User: A methionine sits among aromatic residues on one strand of my target, a transcobalamin-like C-terminal domain-containing protein from Lactobacillaceae. What does a nanobody need to fit the site around it?

Target: MLKRKTLPVLLMSVFLLTGCSTQANSDHKSAKPSSVTVTYRLKNGHKTLGTKKVHVKKGAKVITGLRKAWPVKVKKGIVTAIDGRQQNEKQNKYWMYTVNGKSAKKGVEQQKVSDQGHVVFTLQKTQQ

Starting nanobody: QVQLVESGGGSVQAGGSLRLSCVASGDISRLFRLGWFRQAPGKEREGVAALMLFPGKPYYADSVKGRFTVSLDNAKNTVYLQMNSLKPEDTALYYCAAARFPGPRYYNPDEWAYWGQGTQVTVSA

Predicted starting complex, target first:
């Protein structure tokens, strides 16, 4: 009778469940039917600073996934800082972005993302 | 959406002056830049002047630097192009343009989302 109460708690809960449960929960909960996966890349000039995959609702705007990837400051619809890296108006350096390799024509609050889309934010000088 | 309406075009003799106006209306609170482009017959549209609204920094094409001045009246939502010492090669249809974001090439027309219909400037020799 004592064997039934001690055996399940000690043998099963500690060593068998930790690895499998943690791995299963992290990957599969992110894939909802209305969810899309978007890759965000952060650059300073030509240097890649980081790349992250995020999950957002279908029809989400660029700003939504960006804020999931990094801390972001926005002023009047303009991204002024990403991950603590500020734009510099005196040096004509701004956060610019592309969607699927094309220069964005809309602001980050209006531009939608697509499933398997690629959004690249680059801190760089604007030039002629 | 954003609407841009140019005015102030006309005919002048070489050495004369004109001031173009562009009134912006609609959802203009999140515009990042305003600018002027021109297109002469048989030529591609080219950048003339650009104004970054944040912090209000102007840029000029080399061919107009020192002769043209871009400015903004925030109260009237109007961007101006003052054109002095006009030359026959300044003859073109002048367009106002706007965008909501910075881009890598500020004289690339493909980086500008909103356009006026243009105002004609004709400079006779």

Advisor: Every structure and binding effect described here is computed rather than measured. Numbering is sequential along each chain, with no antibody scheme. The binder's CDR3 lies over that methionine, target M96, and the target's tail, T126 to Q128, while CDR1 and CDR2 touch neighbouring patches. The starting nanobody is the first running best.

User: Binder R30, in CDR1, rests against target K76 and G77 and forms a salt bridge with E109. What does R30I do?

Advisor: It is predicted to be strongly deleterious, and no reliable complex emerges. Isoleucine cannot pair with glutamate, so losing the salt bridge is a likely cause.

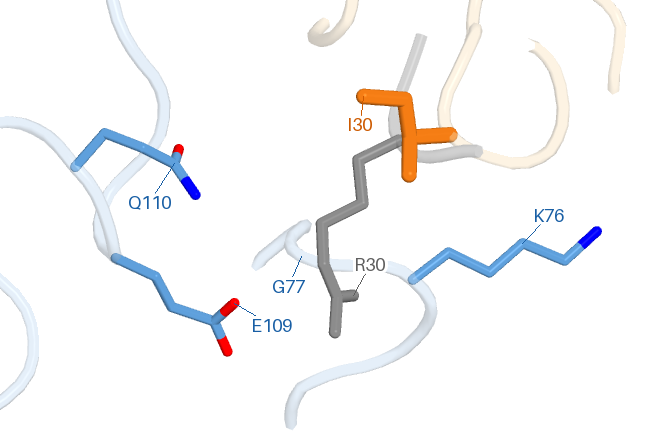
R30I is shown with the old side chain gray, the new one orange, and target K76, G77, E109 and Q110 blue. Throughout, dashed lines are the polar contacts of just the one model drawn; only those that persist from model to model count as bonds in the text.

User: Binder F32 touches target I78 and Y94, and binder Y106 lies along the tail, pairing backbones with Q127. What about F32Y with Y106F?

Advisor: The pair is predicted to be deleterious. One ring gains a hydroxyl and the other loses one, but the pose is uncertain and neither can be singled out.

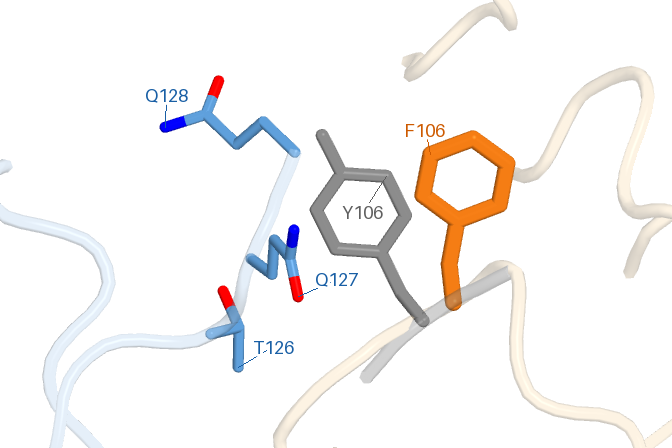
Y106F is shown with target T126, Q127 and Q128.

User: Suppose F32W comes with R100W, where the binder's arginine only grazes target I78, G107 and Q110?

Advisor: This candidate is predicted to be deleterious. Two bulky indoles may crowd the interface, though there is no dependable pose to confirm that.

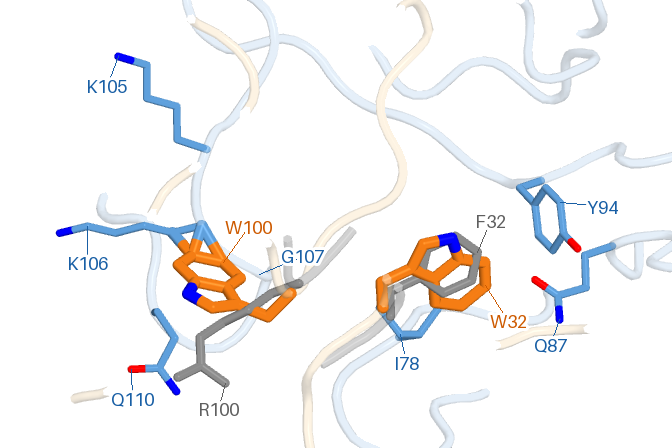
R100W and F32W appear with target residues including I78, Y94, G107 and Q110.

User: Binder P55 leans on target E89, and binder R105 hydrogen-bonds to the backbone of target Q128. How do P55T and R105Q fare?

Advisor: Together they are predicted to be deleterious, with their new contacts unresolved. A looser CDR2 or a shorter reach toward the tail could be responsible.

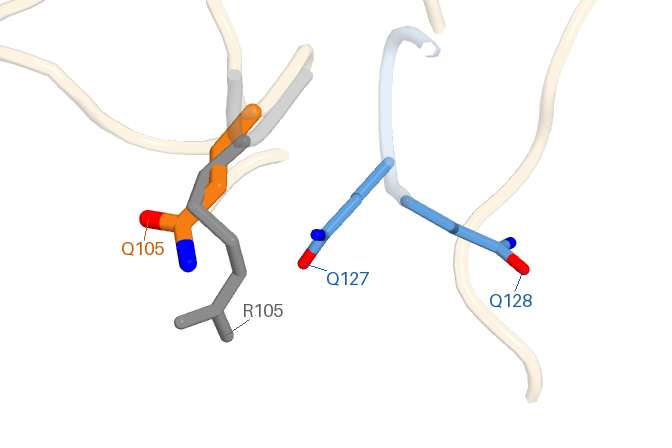
R105Q is shown with target Q127 and Q128.

User: Binder P104 sits on target M96 and pairs backbones with Q127. What if P104L accompanies R105T?

Advisor: That is predicted to be strongly deleterious, and the binder's placement is unclear. Replacing a rigid proline and its hydrogen-bonding neighbour may disturb the stretch that follows the tail.

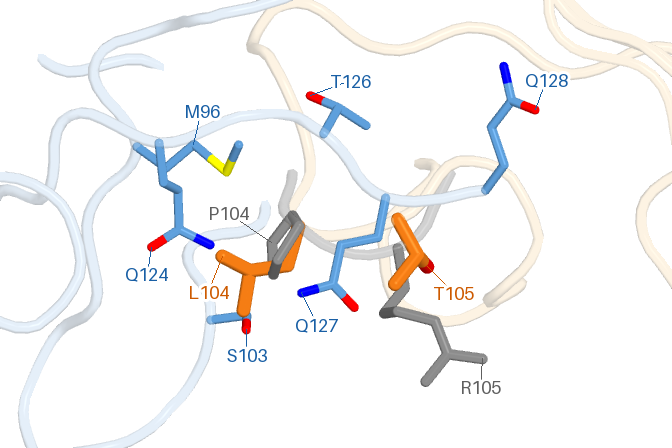
P104L and R105T appear with target residues including M96, Q127 and Q128.

User: And R30S with P104E, changing the binder's contacts with target E109 and M96?

Advisor: The combination is predicted to be deleterious. No trustworthy pose results, and the cost could lie in losing the salt bridge, the proline ring or both.

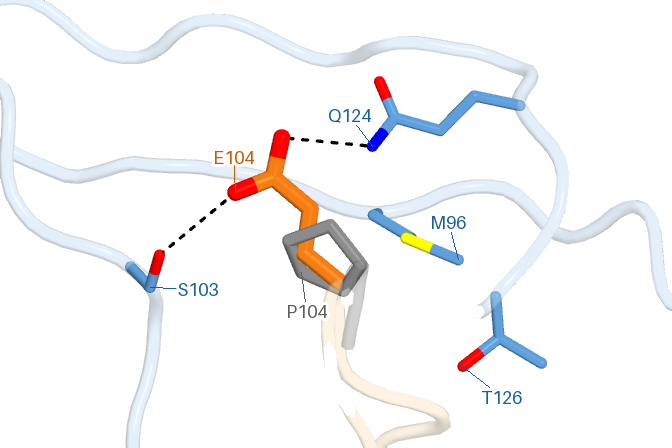
P104E is shown with target M96, S103, Q124 and T126.

User: Binder F101, in CDR3, touches target A104 and K105. What happens with F101Y?

Advisor: This mutation is predicted to be strongly beneficial, and the candidate becomes the running best. The tyrosine nestles among target I78, Y97, A104, K106, G107 and V108 and hydrogen-bonds to the backbones of V79 and W95. Its hydroxyl probably anchors the ring by satisfying backbone groups in a partly nonpolar pocket. Elsewhere, binder D110 and A113 now reach target K105, binder P102 trades target M96 for I78, and binder R30 leaves target G77.

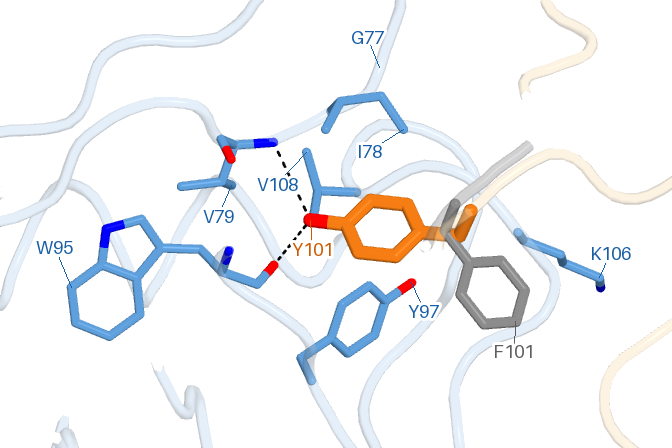
F101Y appears with target residues including I78, V79, W95, Y97 and V108.

User: With Y101 carried forward, what about F32T and Y59S? Binder F32 meets target I78 and Y94, while binder Y59 touches and hydrogen-bonds to target N92.

Advisor: They are predicted to be strongly deleterious, leaving no convincing pose. Small polar side chains probably cannot cover the surface that the two rings do.

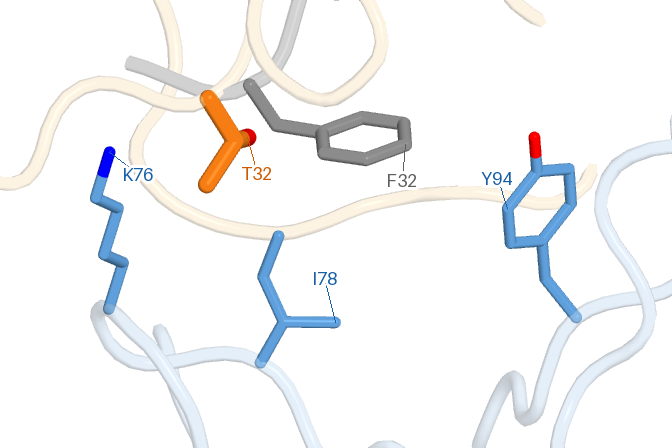
F32T is shown with target K76, I78 and Y94.

User: Binder P102 also rests on target I78 and Y94. How does P102I compare?

Advisor: It is predicted to be strongly deleterious, and its contacts cannot be assigned. Isoleucine is nonpolar too, so the proline's compact shape or its restraint on the backbone seems to matter.

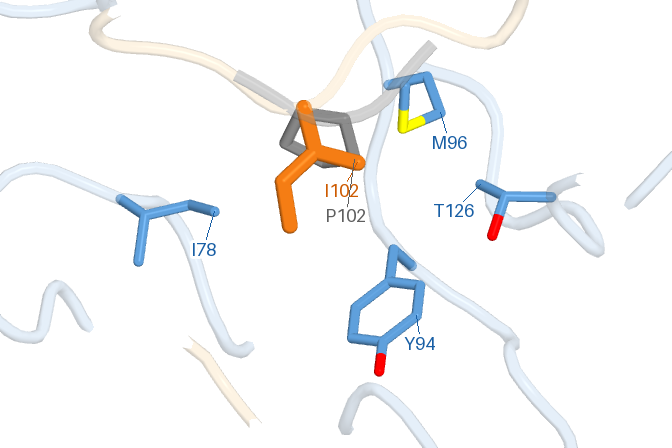
P102I is shown with target I78, Y94, M96 and T126.

User: What about Y59N with Y101F, at the binder tyrosines that meet target N92 and the pocket?

Advisor: This candidate is predicted to be strongly deleterious. Binder F101 touches only target M96 and Y97, without the backbone hydrogen bonds, and binder N59 bonds to target Q128 instead of N92. Tail contacts rearrange too. The missing pocket hydroxyl plausibly contributes, but Y59N may share the blame.

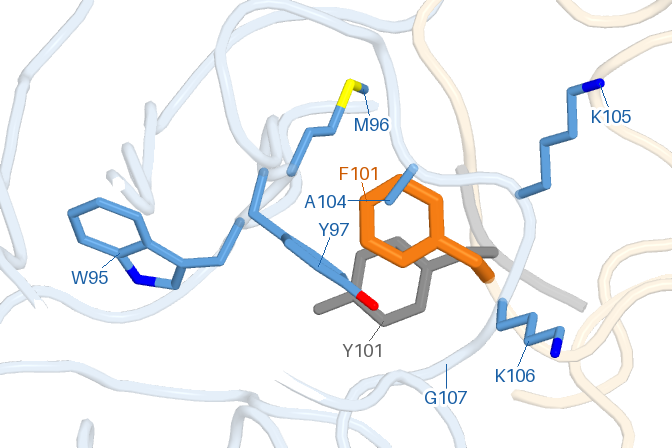
Y101F appears with target residues including W95, M96, Y97 and A104.

User: In the running best, binder R30 still meets target K76 and E109. What does R30I do with Y101 present?

Advisor: Again it is predicted to be strongly deleterious. The isoleucine merely brushes target Q110, supporting the idea that this position needs reach and positive charge.

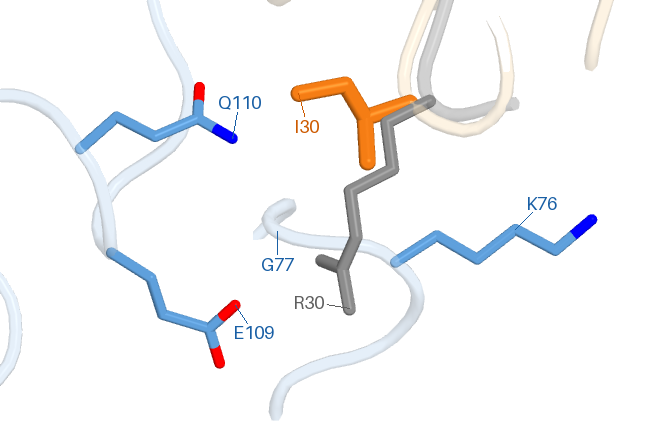
R30I is shown with target K76, G77, E109 and Q110.

User: Binder Y107 lies against target Q128. And Y107F?

Advisor: The change is predicted to be neutral, so the running best stays. Phenylalanine keeps the contact, suggesting the hydroxyl is dispensable. Binder R100 also gains a backbone hydrogen bond with target K105.

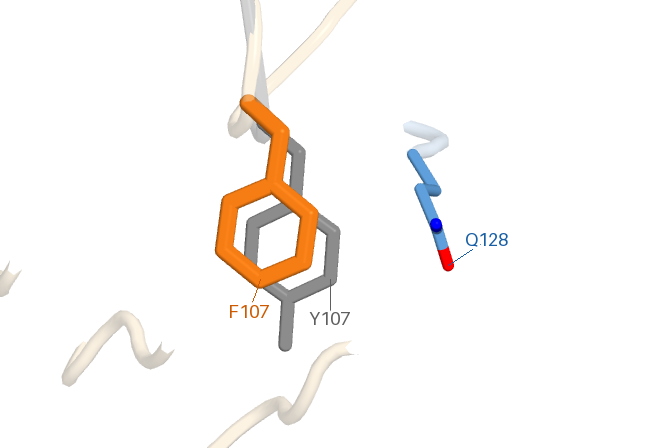
Y107F is shown with target Q128.

User: What if R30S and P104S replace the binder's partners for target E109 and M96?

Advisor: The two serines are predicted to be strongly deleterious, with no well-defined complex. Serine offers neither charge nor rigidity, and either loss could matter.

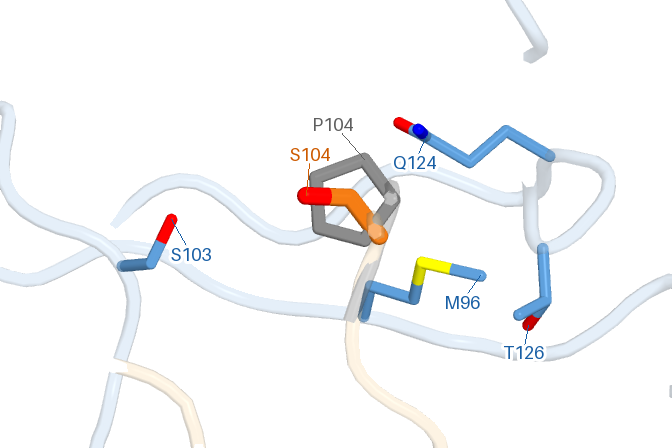
P104S is shown with target M96, S103, Q124 and T126.

User: Binder R100 only skims target I78, K105, K106, G107 and Q110. How does R100G with Y107F fare?

Advisor: The pair is predicted to be beneficial, and both mutations join the running best. Binder G100 pairs backbones with target K105, and binder F107 stays on target Q128. Binder K57 gains a hydrogen bond to target N92, while binder R30 trades target K76 for Q110.

Since Y107F alone is predicted to be neutral, R100G probably makes the difference. That earlier candidate has the same backbone bond, however, so a likelier explanation is the removal of a bulky positive side chain beside the target's lysines, or glycine's freedom to bend.

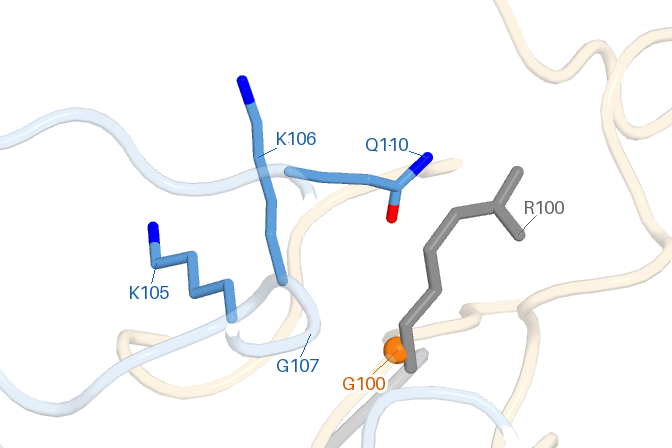
R100G is shown with target K105, K106, G107 and Q110.

User: On that background, binder P104 still meets target M96 and Q127. What does P104D do?

Advisor: It is predicted to be deleterious. Aspartate keeps the backbone bond with target Q127 and adds a hydrogen bond to Q124, but leaves M96, and some contacts with N92 and Q128 disappear. The new polar contact apparently cannot replace a nonpolar ring against methionine.

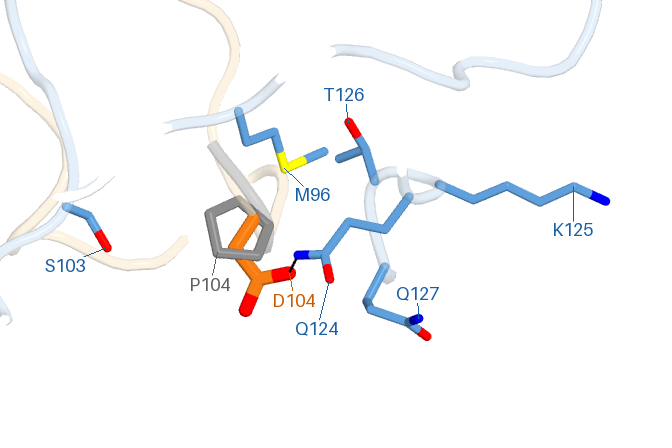
P104D appears with target residues including M96, Q124 and Q127.

User: Binder D110 hydrogen-bonds through its backbone to target K105. What about D110E?

Advisor: This one is predicted to be neutral and is not kept. The bond persists, as expected for a backbone contact, and the charge is unchanged.

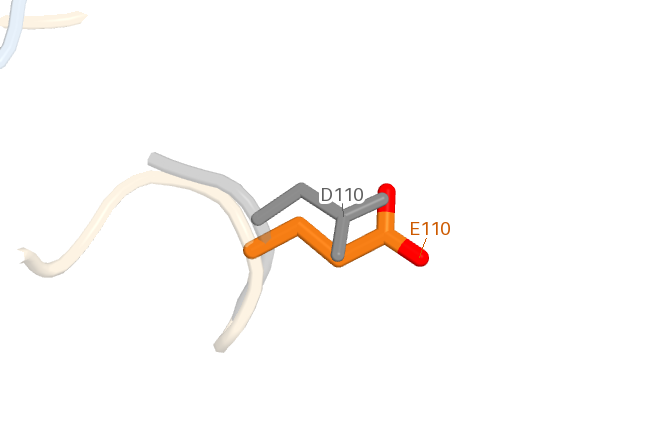
D110E is shown with no target residue close enough to draw.

User: Binder R105 now hydrogen-bonds to target Q127 and the backbone of Q128. And R105N?

Advisor: The mutation is predicted to be deleterious. Asparagine touches target Q128 but makes neither bond, and binder Y106 loses its hold on target Q127. Arginine's length probably helps keep the tail aligned with CDR3.

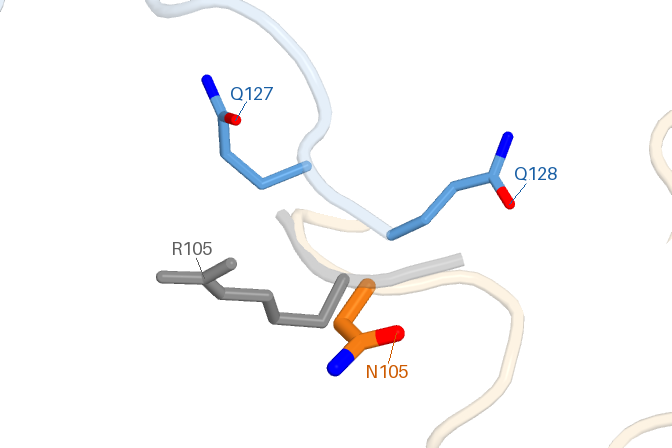
R105N is shown with target Q127 and Q128.

User: Which candidate is best overall?

Advisor: The one carrying R100G, F101Y and Y107F, which together are predicted to be strongly beneficial relative to the start. Its interface is modelled with confidence.

Final nanobody: QVQLVESGGGSVQAGGSLRLSCVASGDISRLFRLGWFRQAPGKEREGVAALMLFPGKPYYADSVKGRFTVSLDNAKNTVYLQMNSLKPEDTALYYCAAAGYPGPRYFNPDEWAYWGQGTQVTVSA

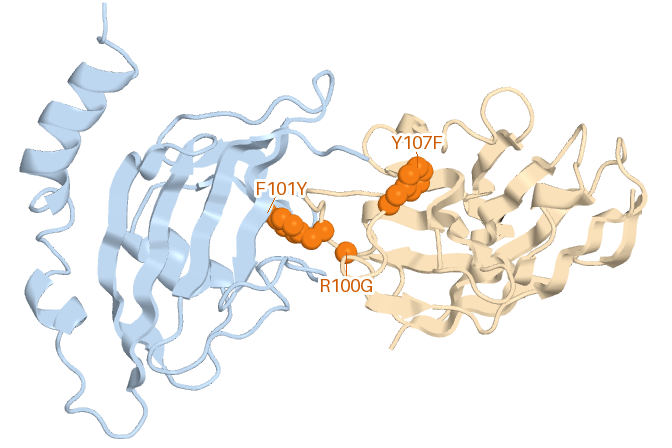
The whole final complex has the target pale blue, the binder pale orange, and side chains that differ from the start as orange spheres.

User: What does this target want from a binder?

Advisor: The predictions favor a tyrosine at binder position 101, with its ring in the pocket and its hydroxyl reaching the backbones of target V79 and W95. Around it, they favor glycine at 100, proline at 102 against target I78 and Y94, and proline at 104 against target M96. Arginine suits binder position 30, opposite target E109, and binder position 105, along the tail.

Binder F32, Y59 and Y106 look worth keeping as aromatics, although they change only in paired mutations. Binder position 107 accepts tyrosine or phenylalanine, and 110 accepts either acidic residue. The predictions argue against removing the salt bridge, replacing either of those prolines, or shortening the side chain at 105.